Changing a nanobody against an FMN reductase, one swap at a time

The target is an NADPH-dependent FMN reductase from Bacillales, possibly one domain of it: MRLLGLSGSLTPRSKTYIAVEQALTFAKAYDASVATDLISLRDYKLSFCDGRDPKLYEGDTKQVIQKIENADALIVGTPVYRGSYTGALKNVFDLIPNGALEGKVVGLIATGGTYHHFLAIEHQLKPLFGFFRAHVVPGTVYAHNDHYSDKRLVDPDVIERLRRLGEDVVRLQYAIGGGLAGAEAPPIPRKALKR

The starting binder is a nanobody: QVQLVESGGGLVQAGGSLRLSCAASGFTIDRYQNAWYRQAPGKEREWVAAINPYDDEPRYADSVKGRFTISRDNAKNTVYLQMNSLKPEDTAVYYCNVIRIDPYLIVNDYWGQGTQVTVSA

Predicted starting complex, target first:
Amino acid sequence: MRLLGLSGSLTPRSKTYIAVEQALTFAKAYDASVATDLISLRDYKLSFCDGRDPKLYEGDTKQVIQKIENADALIVGTPVYRGSYTGALKNVFDLIPNGALEGKVVGLIATGGTYHHFLAIEHQLKPLFGFFRAHVVPGTVYAHNDHYSDKRLVDPDVIERLRRLGEDVVRLQYAIGGGLAGAEAPPIPRKALKR
Amino acid sequence: QVQLVESGGGLVQAGGSLRLSCAASGFTIDRYQNAWYRQAPGKEREWVAAINPYDDEPRYADSVKGRFTISRDNAKNTVYLQMNSLKPEDTAVYYCNVIRIDPYLIVNDYWGQGTQVTVSA
């Protein structure tokens, strides 16, 4: 299976990137058949979504859309900005086709400096993946600034939760095989974005 | 201190069989992922088969499904790859791999030196 990490931070070697990378490493350690890749949004020059057909984007935007479409599962991480996920990450989900995540498994990671943000970020992220008809793994991992030292994760409880997340994404994907999309959603037009 | 030693490679005609062995020392294999990789001349190393401590189902690359069988003998601390119906494209150096998570939750990647498998047409 193909497991794509997506780091929604624009900061170099961000805490978010480190946490996503660690979860991917644990997923690969759990099952060698998993092919991992990691997109740091900092490394890509993405278009803002302007309502065009997703097939018409070029360059880095096209590359990111294709990597997401080709993935069987994702681990998505974001820093908490103003109680929510980043605008850069939101733009990625505006750019991809409506069916891009259908039936896929998603693990969630958030990073921040305030412990109260955990519940707020879950309330922000889960409805987004509900729109895409994706399966969110229980146990979103929150990593606080205090869990890091010298640009490394050092808190054993957070590292163990990242291990569990990485393994559970793989286990859930194999259990459902990408065939569990749920009841057919009503048509959700992208016409307003194409105009 | 951790060592992996592959054996059982050799020359075989197409359609033939070989059994590779990977003897492990310095740890017990049943608590960690055990895998086989191969590298053909001029190509990148590719995954072939794996067995995990977390489920009982072995996993195989599509190119070897139905022909290769991974197994382990915990009493001998050894992993096997039974290779049947061999094809010339199976010619490669085969490597045993173990992934270990240490008590500090650092992932360590251990490799044997490899064993040559050559399949003649």

The site of interest includes a helical stretch of the target from Q22 to Y30, the loop from D31 to S33, and a second helix bearing P156, I159, E160 and R163, with R2 and L153 also taking part. Nanobody residues are numbered sequentially, not by an antibody scheme. All structures and changes in binding here come from computation, not experiment. Each mutant is compared with the parent sequence, the best design so far, which at first has no reliable placement on the target.

What happens with I to L at position 99, in the binder's CDR3? Predicted affinity decreases. Leucine keeps the size and greasiness of isoleucine and only moves a branch, but neither version settles on the target, so contacts cannot explain the difference.

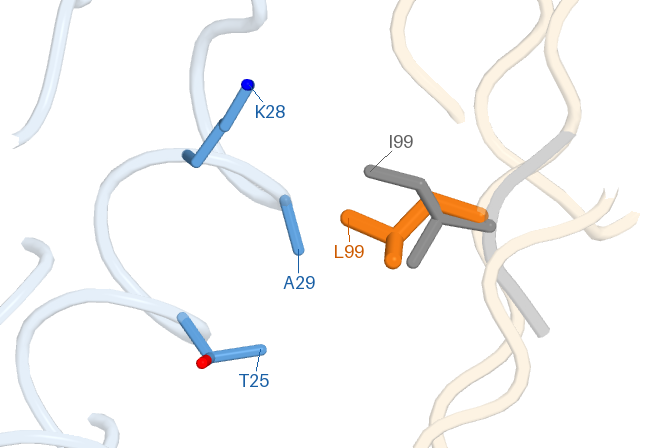
I to L at position 99 near target T25, K28 and A29, with the old binder laid onto the new pose; old side chains are gray, new ones orange and target residues blue. Dashes in these pictures mark polar contacts in a single prediction; the description keeps to bonds found in a majority of the models.

How does L to G at position 105, also in CDR3, fare? The modelled interface deteriorates. Glycine removes a hydrophobic side chain and loosens the backbone. Either could matter, though the placement is uncertain both before and after.

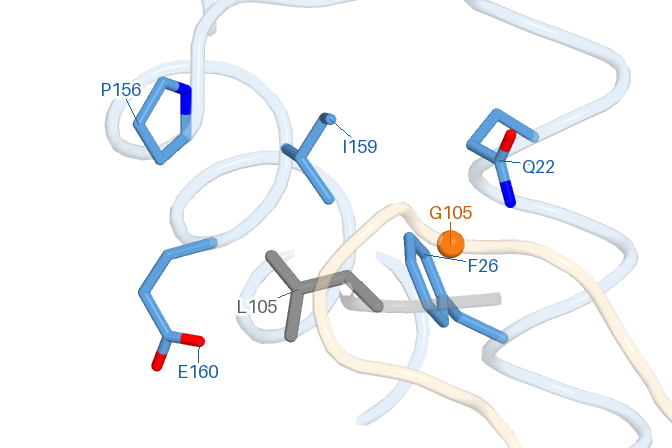
L to G at position 105, with target Q22, F26, P156, I159 and E160.

What about Y to E at position 54, in CDR2? This mutant is predicted to bind more weakly. An aromatic ring gives way to a negative charge, again without a dependable pose from which to read a cause.

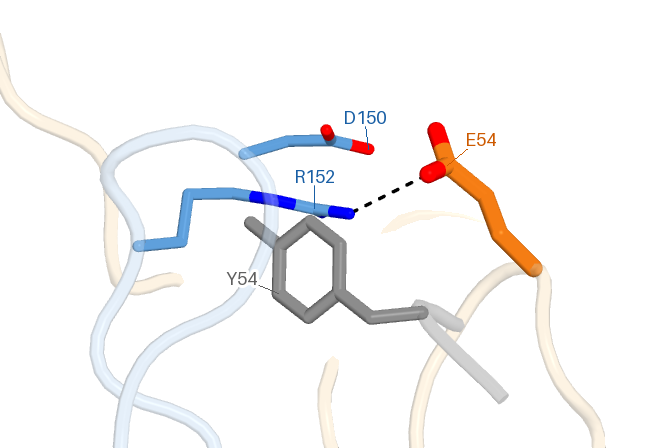
Y to E at position 54 near target D150 and R152, with the old binder laid onto the new pose.

What does N to Y at position 108, in CDR3, do? The modelled interface improves, and the swap enters the parent sequence. The nanobody now has a pose worth reading, yet Y108 makes no lasting contact with the target. The contacts do not explain the gain; perhaps the ring acts indirectly, by shaping the loop.

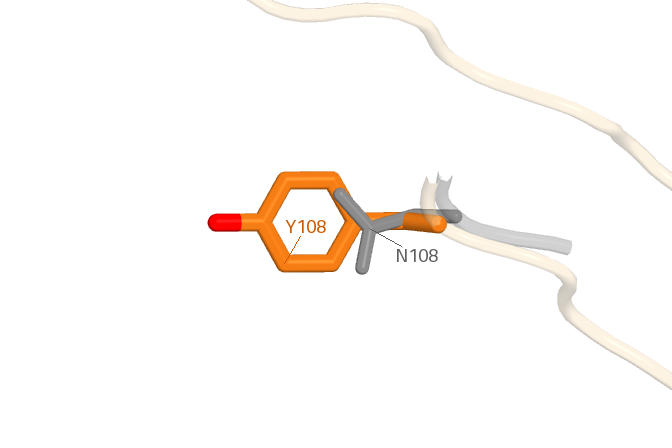
N to Y at position 108, with no target residue close enough to be drawn.

How does the new parent respond to L to F at position 105? Predicted affinity decreases sharply. The leucine rests against the target's F26, I159 and E160, bridging both helices, whereas the mutant has no reliable placement. Phenylalanine is hydrophobic too, so its larger, flat ring may be a poor match in shape.

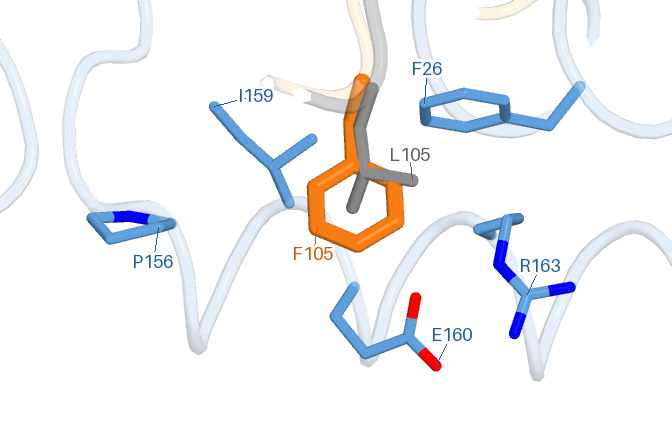
L to F at position 105, with target F26, P156, I159, E160 and R163.

What follows from Y to W at position 54? The swap is expected to hurt badly. The tyrosine lies against target Y30 and D31 and hydrogen bonds to D31, and with tryptophan the pose becomes uncertain. The broad double ring, which lacks a hydroxyl, may be unable to reproduce that arrangement.

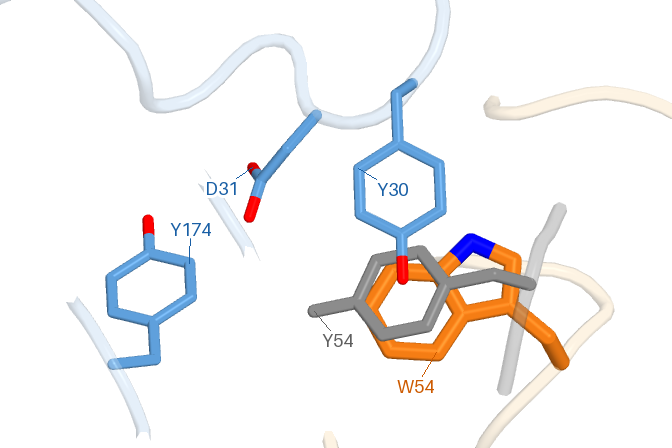
Y to W at position 54, with target Y30, D31 and Y174.

And L to V at position 105? The mutant is predicted to bind far more weakly. Leucine's contacts with target F26, I159 and E160 give way to an unsettled pose. Valine is a carbon shorter and may not reach across the patch. Taken with glycine and phenylalanine, this suggests a preference for a side chain of about leucine's size.

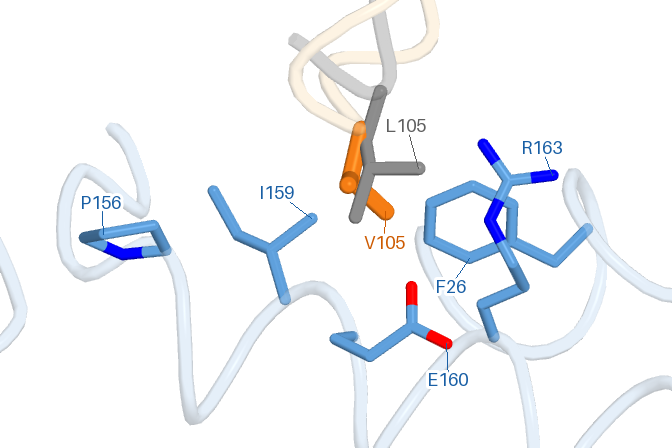
L to V at position 105, with target F26, P156, I159, E160 and R163.

What is the effect of A to S at position 35, in CDR1? Predicted affinity stays about the same, and the parent keeps its alanine. Both residues just graze the target's A32. The added hydroxyl is apparently small enough to fit, but it finds no new partner on the target.

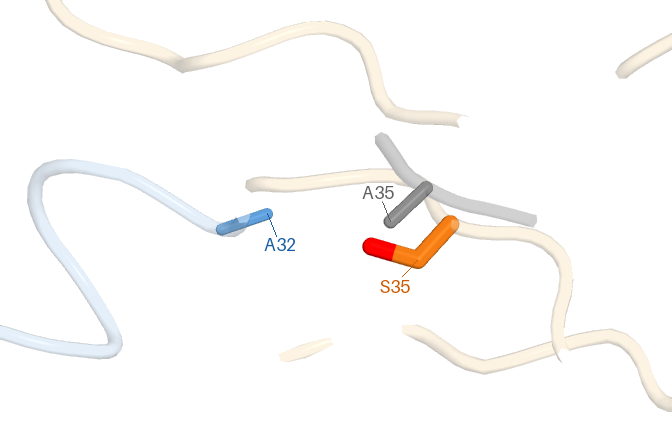
A to S at position 35, with target A32.

How does Y to E at position 54 behave now that the parent carries Y108? The modelled interface deteriorates severely. Tyrosine's contact with target Y30 and its hydrogen bond to D31 are replaced by no dependable pose at all. A likely cause is that glutamate brings a negative charge close to the acidic D31.

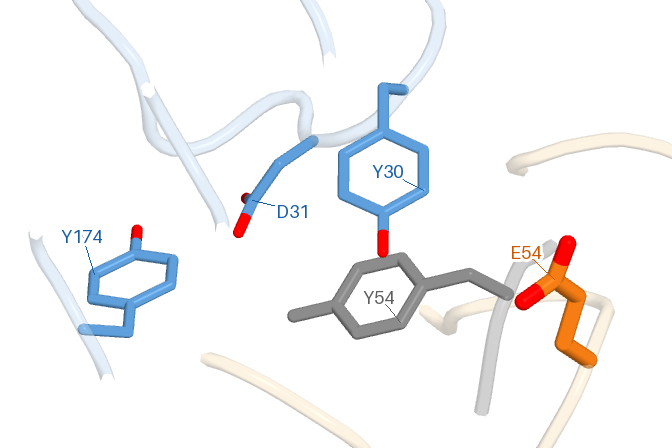
Y to E at position 54 near target Y30, D31 and Y174, with the mutant laid onto the earlier design's pose.

What of the opposite charge, Y to R at position 54? The swap is expected to make little difference, so tyrosine stays. Arginine gives up the contacts with target D31, but it still leans on Y30 and hydrogen bonds to that residue's backbone, as the binder's N52 now does too. The gains seem to offset the losses. The position evidently can do without a ring, provided the replacement can both lie along Y30 and place a hydrogen bond nearby.

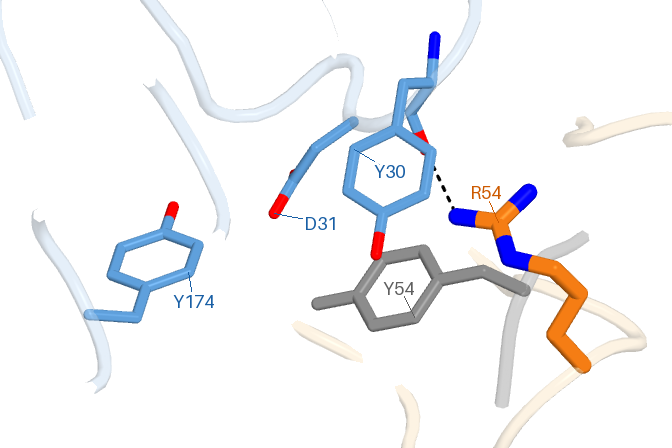
Y to R at position 54, with target Y30, D31 and Y174.

Where does A to N at position 35 lead? Predicted affinity decreases steeply. Alanine only brushes target A32, yet with asparagine the nanobody loses its defined placement. Since serine is tolerated, the trouble is more plausibly bulk than polarity alone. A light contact need not mean there is room to spare.

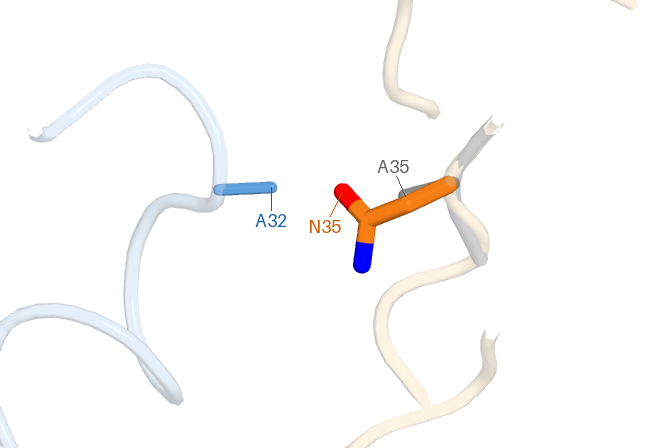
A to N at position 35 near target A32, with the mutant laid onto the earlier design's pose.

What comes of V to Y at position 107, in CDR3? This mutant is predicted to bind much more weakly. Valine sits against T25 and F26 on the target's helix, while tyrosine leaves the pose unresolved. The large ring probably has too little space there.

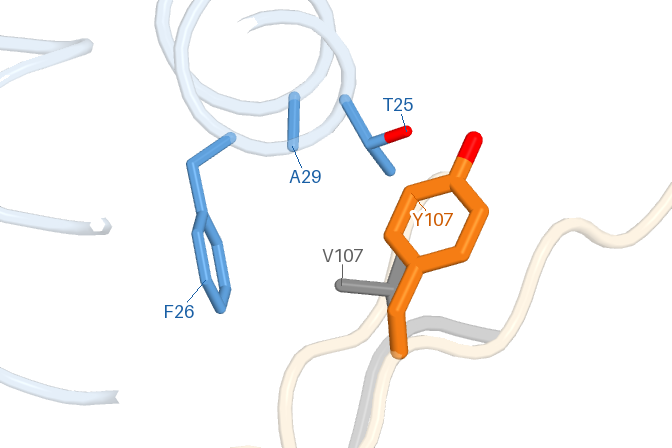
V to Y at position 107, with target T25, F26 and A29.

And V to A at position 107? Predicted affinity increases greatly, and this mutant becomes the parent sequence. Alanine keeps the contacts with target T25 and F26, and its backbone now hydrogen bonds to Q22. Elsewhere, binder Q33 comes to rest on target A29, binder Y37 hydrogen bonds to the backbone of target A32, and binder E44 forms a salt bridge with target R2. The price is that binder L105 draws back from target I159 and E160. The smaller side chain seems to let the whole nanobody reseat itself, which also fits the result with tyrosine.

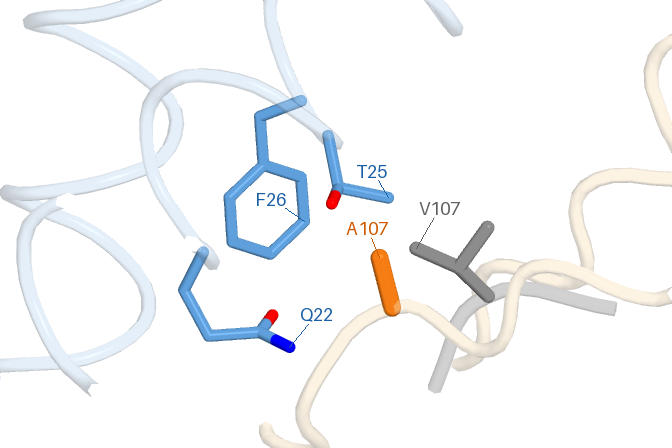
V to A at position 107, with target Q22, T25 and F26.

What does L to I at position 105 do in this setting? The modelled interface is essentially unchanged, and leucine is retained. Both side chains only skim target F26 and I159. Isoleucine matches leucine in size, and the position is now less engaged, so either fact could account for the tolerance.

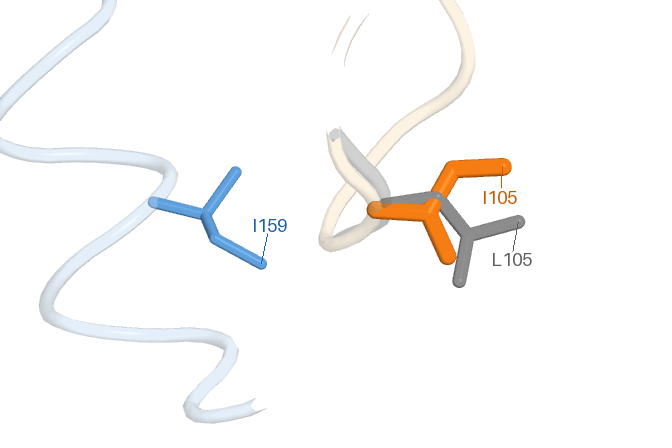
L to I at position 105, with target I159.

How about D to E at position 109, in CDR3? The mutant is predicted to bind about as tightly as the parent, which keeps aspartate. Either acid forms a salt bridge with the target's K28. Lysine is long and flexible, and can presumably adjust to a partner one carbon longer.

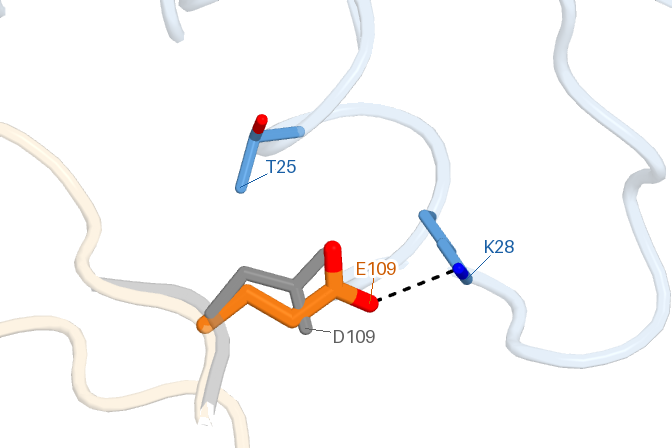
D to E at position 109, with target T25 and K28.

What results from I to V at position 101, in CDR3? The swap is expected to help, and it is carried forward. Isoleucine touches target F26 and A29, while valine touches only F26. Losing a contact does not explain the gain, although a shorter hydrophobic side chain may sit more comfortably against the helix.

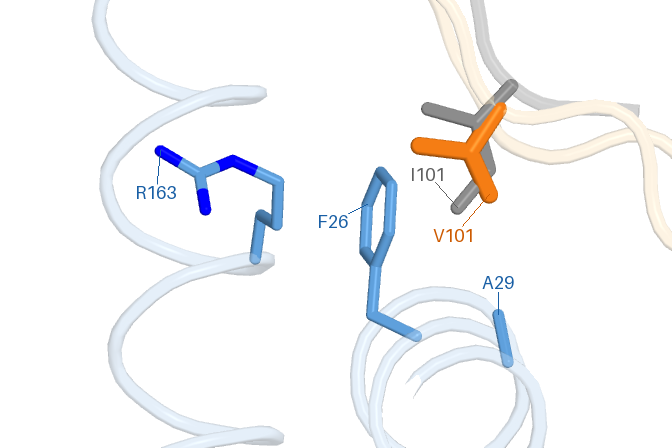
I to V at position 101, with target F26, A29 and R163.

What happens with A to E at position 50, in CDR2? The modelled interface deteriorates greatly, so alanine remains. Glutamate, like alanine, makes only glancing contact with target A32, but binder Q33 loses its hydrogen bond to the backbone of target K28. A longer, charged side chain with no partner on the target may disturb its neighbours.

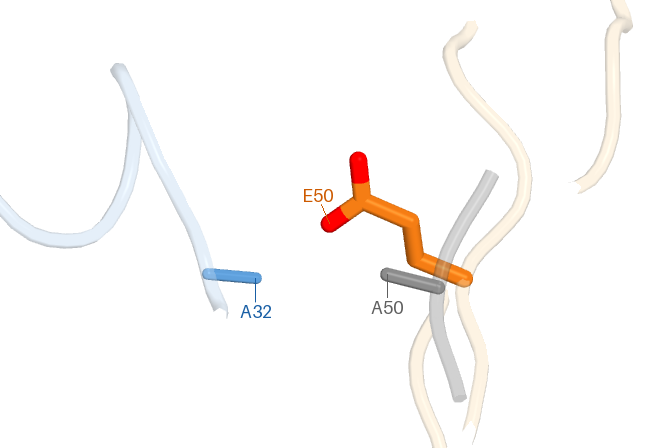
A to E at position 50, with target A32.

The best design overall carries N to Y at position 108, V to A at position 107 and I to V at position 101. It has a well-defined modelled interface and is predicted to bind far more tightly than the starting nanobody. Its sequence is: QVQLVESGGGLVQAGGSLRLSCAASGFTIDRYQNAWYRQAPGKEREWVAAINPYDDEPRYADSVKGRFTISRDNAKNTVYLQMNSLKPEDTAVYYCNVIRVDPYLIAYDYWGQGTQVTVSA

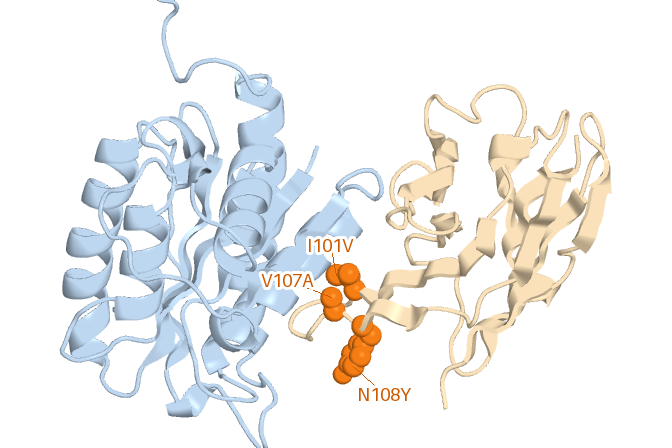
The whole final complex, with the target pale blue, the binder pale orange and the side chains that differ from the start as orange spheres.

For this target, the predictions favor a CDR3 that lays compact hydrophobic side chains along the helices. Binder I99 covers target K28 and A29, V101 meets F26, and A107 fits against T25 and F26 while its backbone bonds to Q22. Binder I106 contacts target Q22, L153 and I159, and binder Y104 lies on P156 and E160 with a backbone hydrogen bond to E160, though neither position is tested by a swap. Leucine or isoleucine suits position 105, and tyrosine is preferred to asparagine at 108 despite making no steady contact.

Polar contacts complete the modelled interface. Either acid at binder position 109 pairs with target K28, and framework E44 pairs with target R2. Around target A32, binder Q33 and Y37 hydrogen bond to the backbone, Q33 also reaches the backbone of K28, and binder W47 rests on A32 and S33. The predictions favor small residues at binder positions 35 and 50 beside this loop, and tyrosine or arginine at 54. They argue against a bulky ring at 107, glycine, valine or phenylalanine at 105, asparagine at 35, tryptophan at 54, and glutamate at 50 or 54.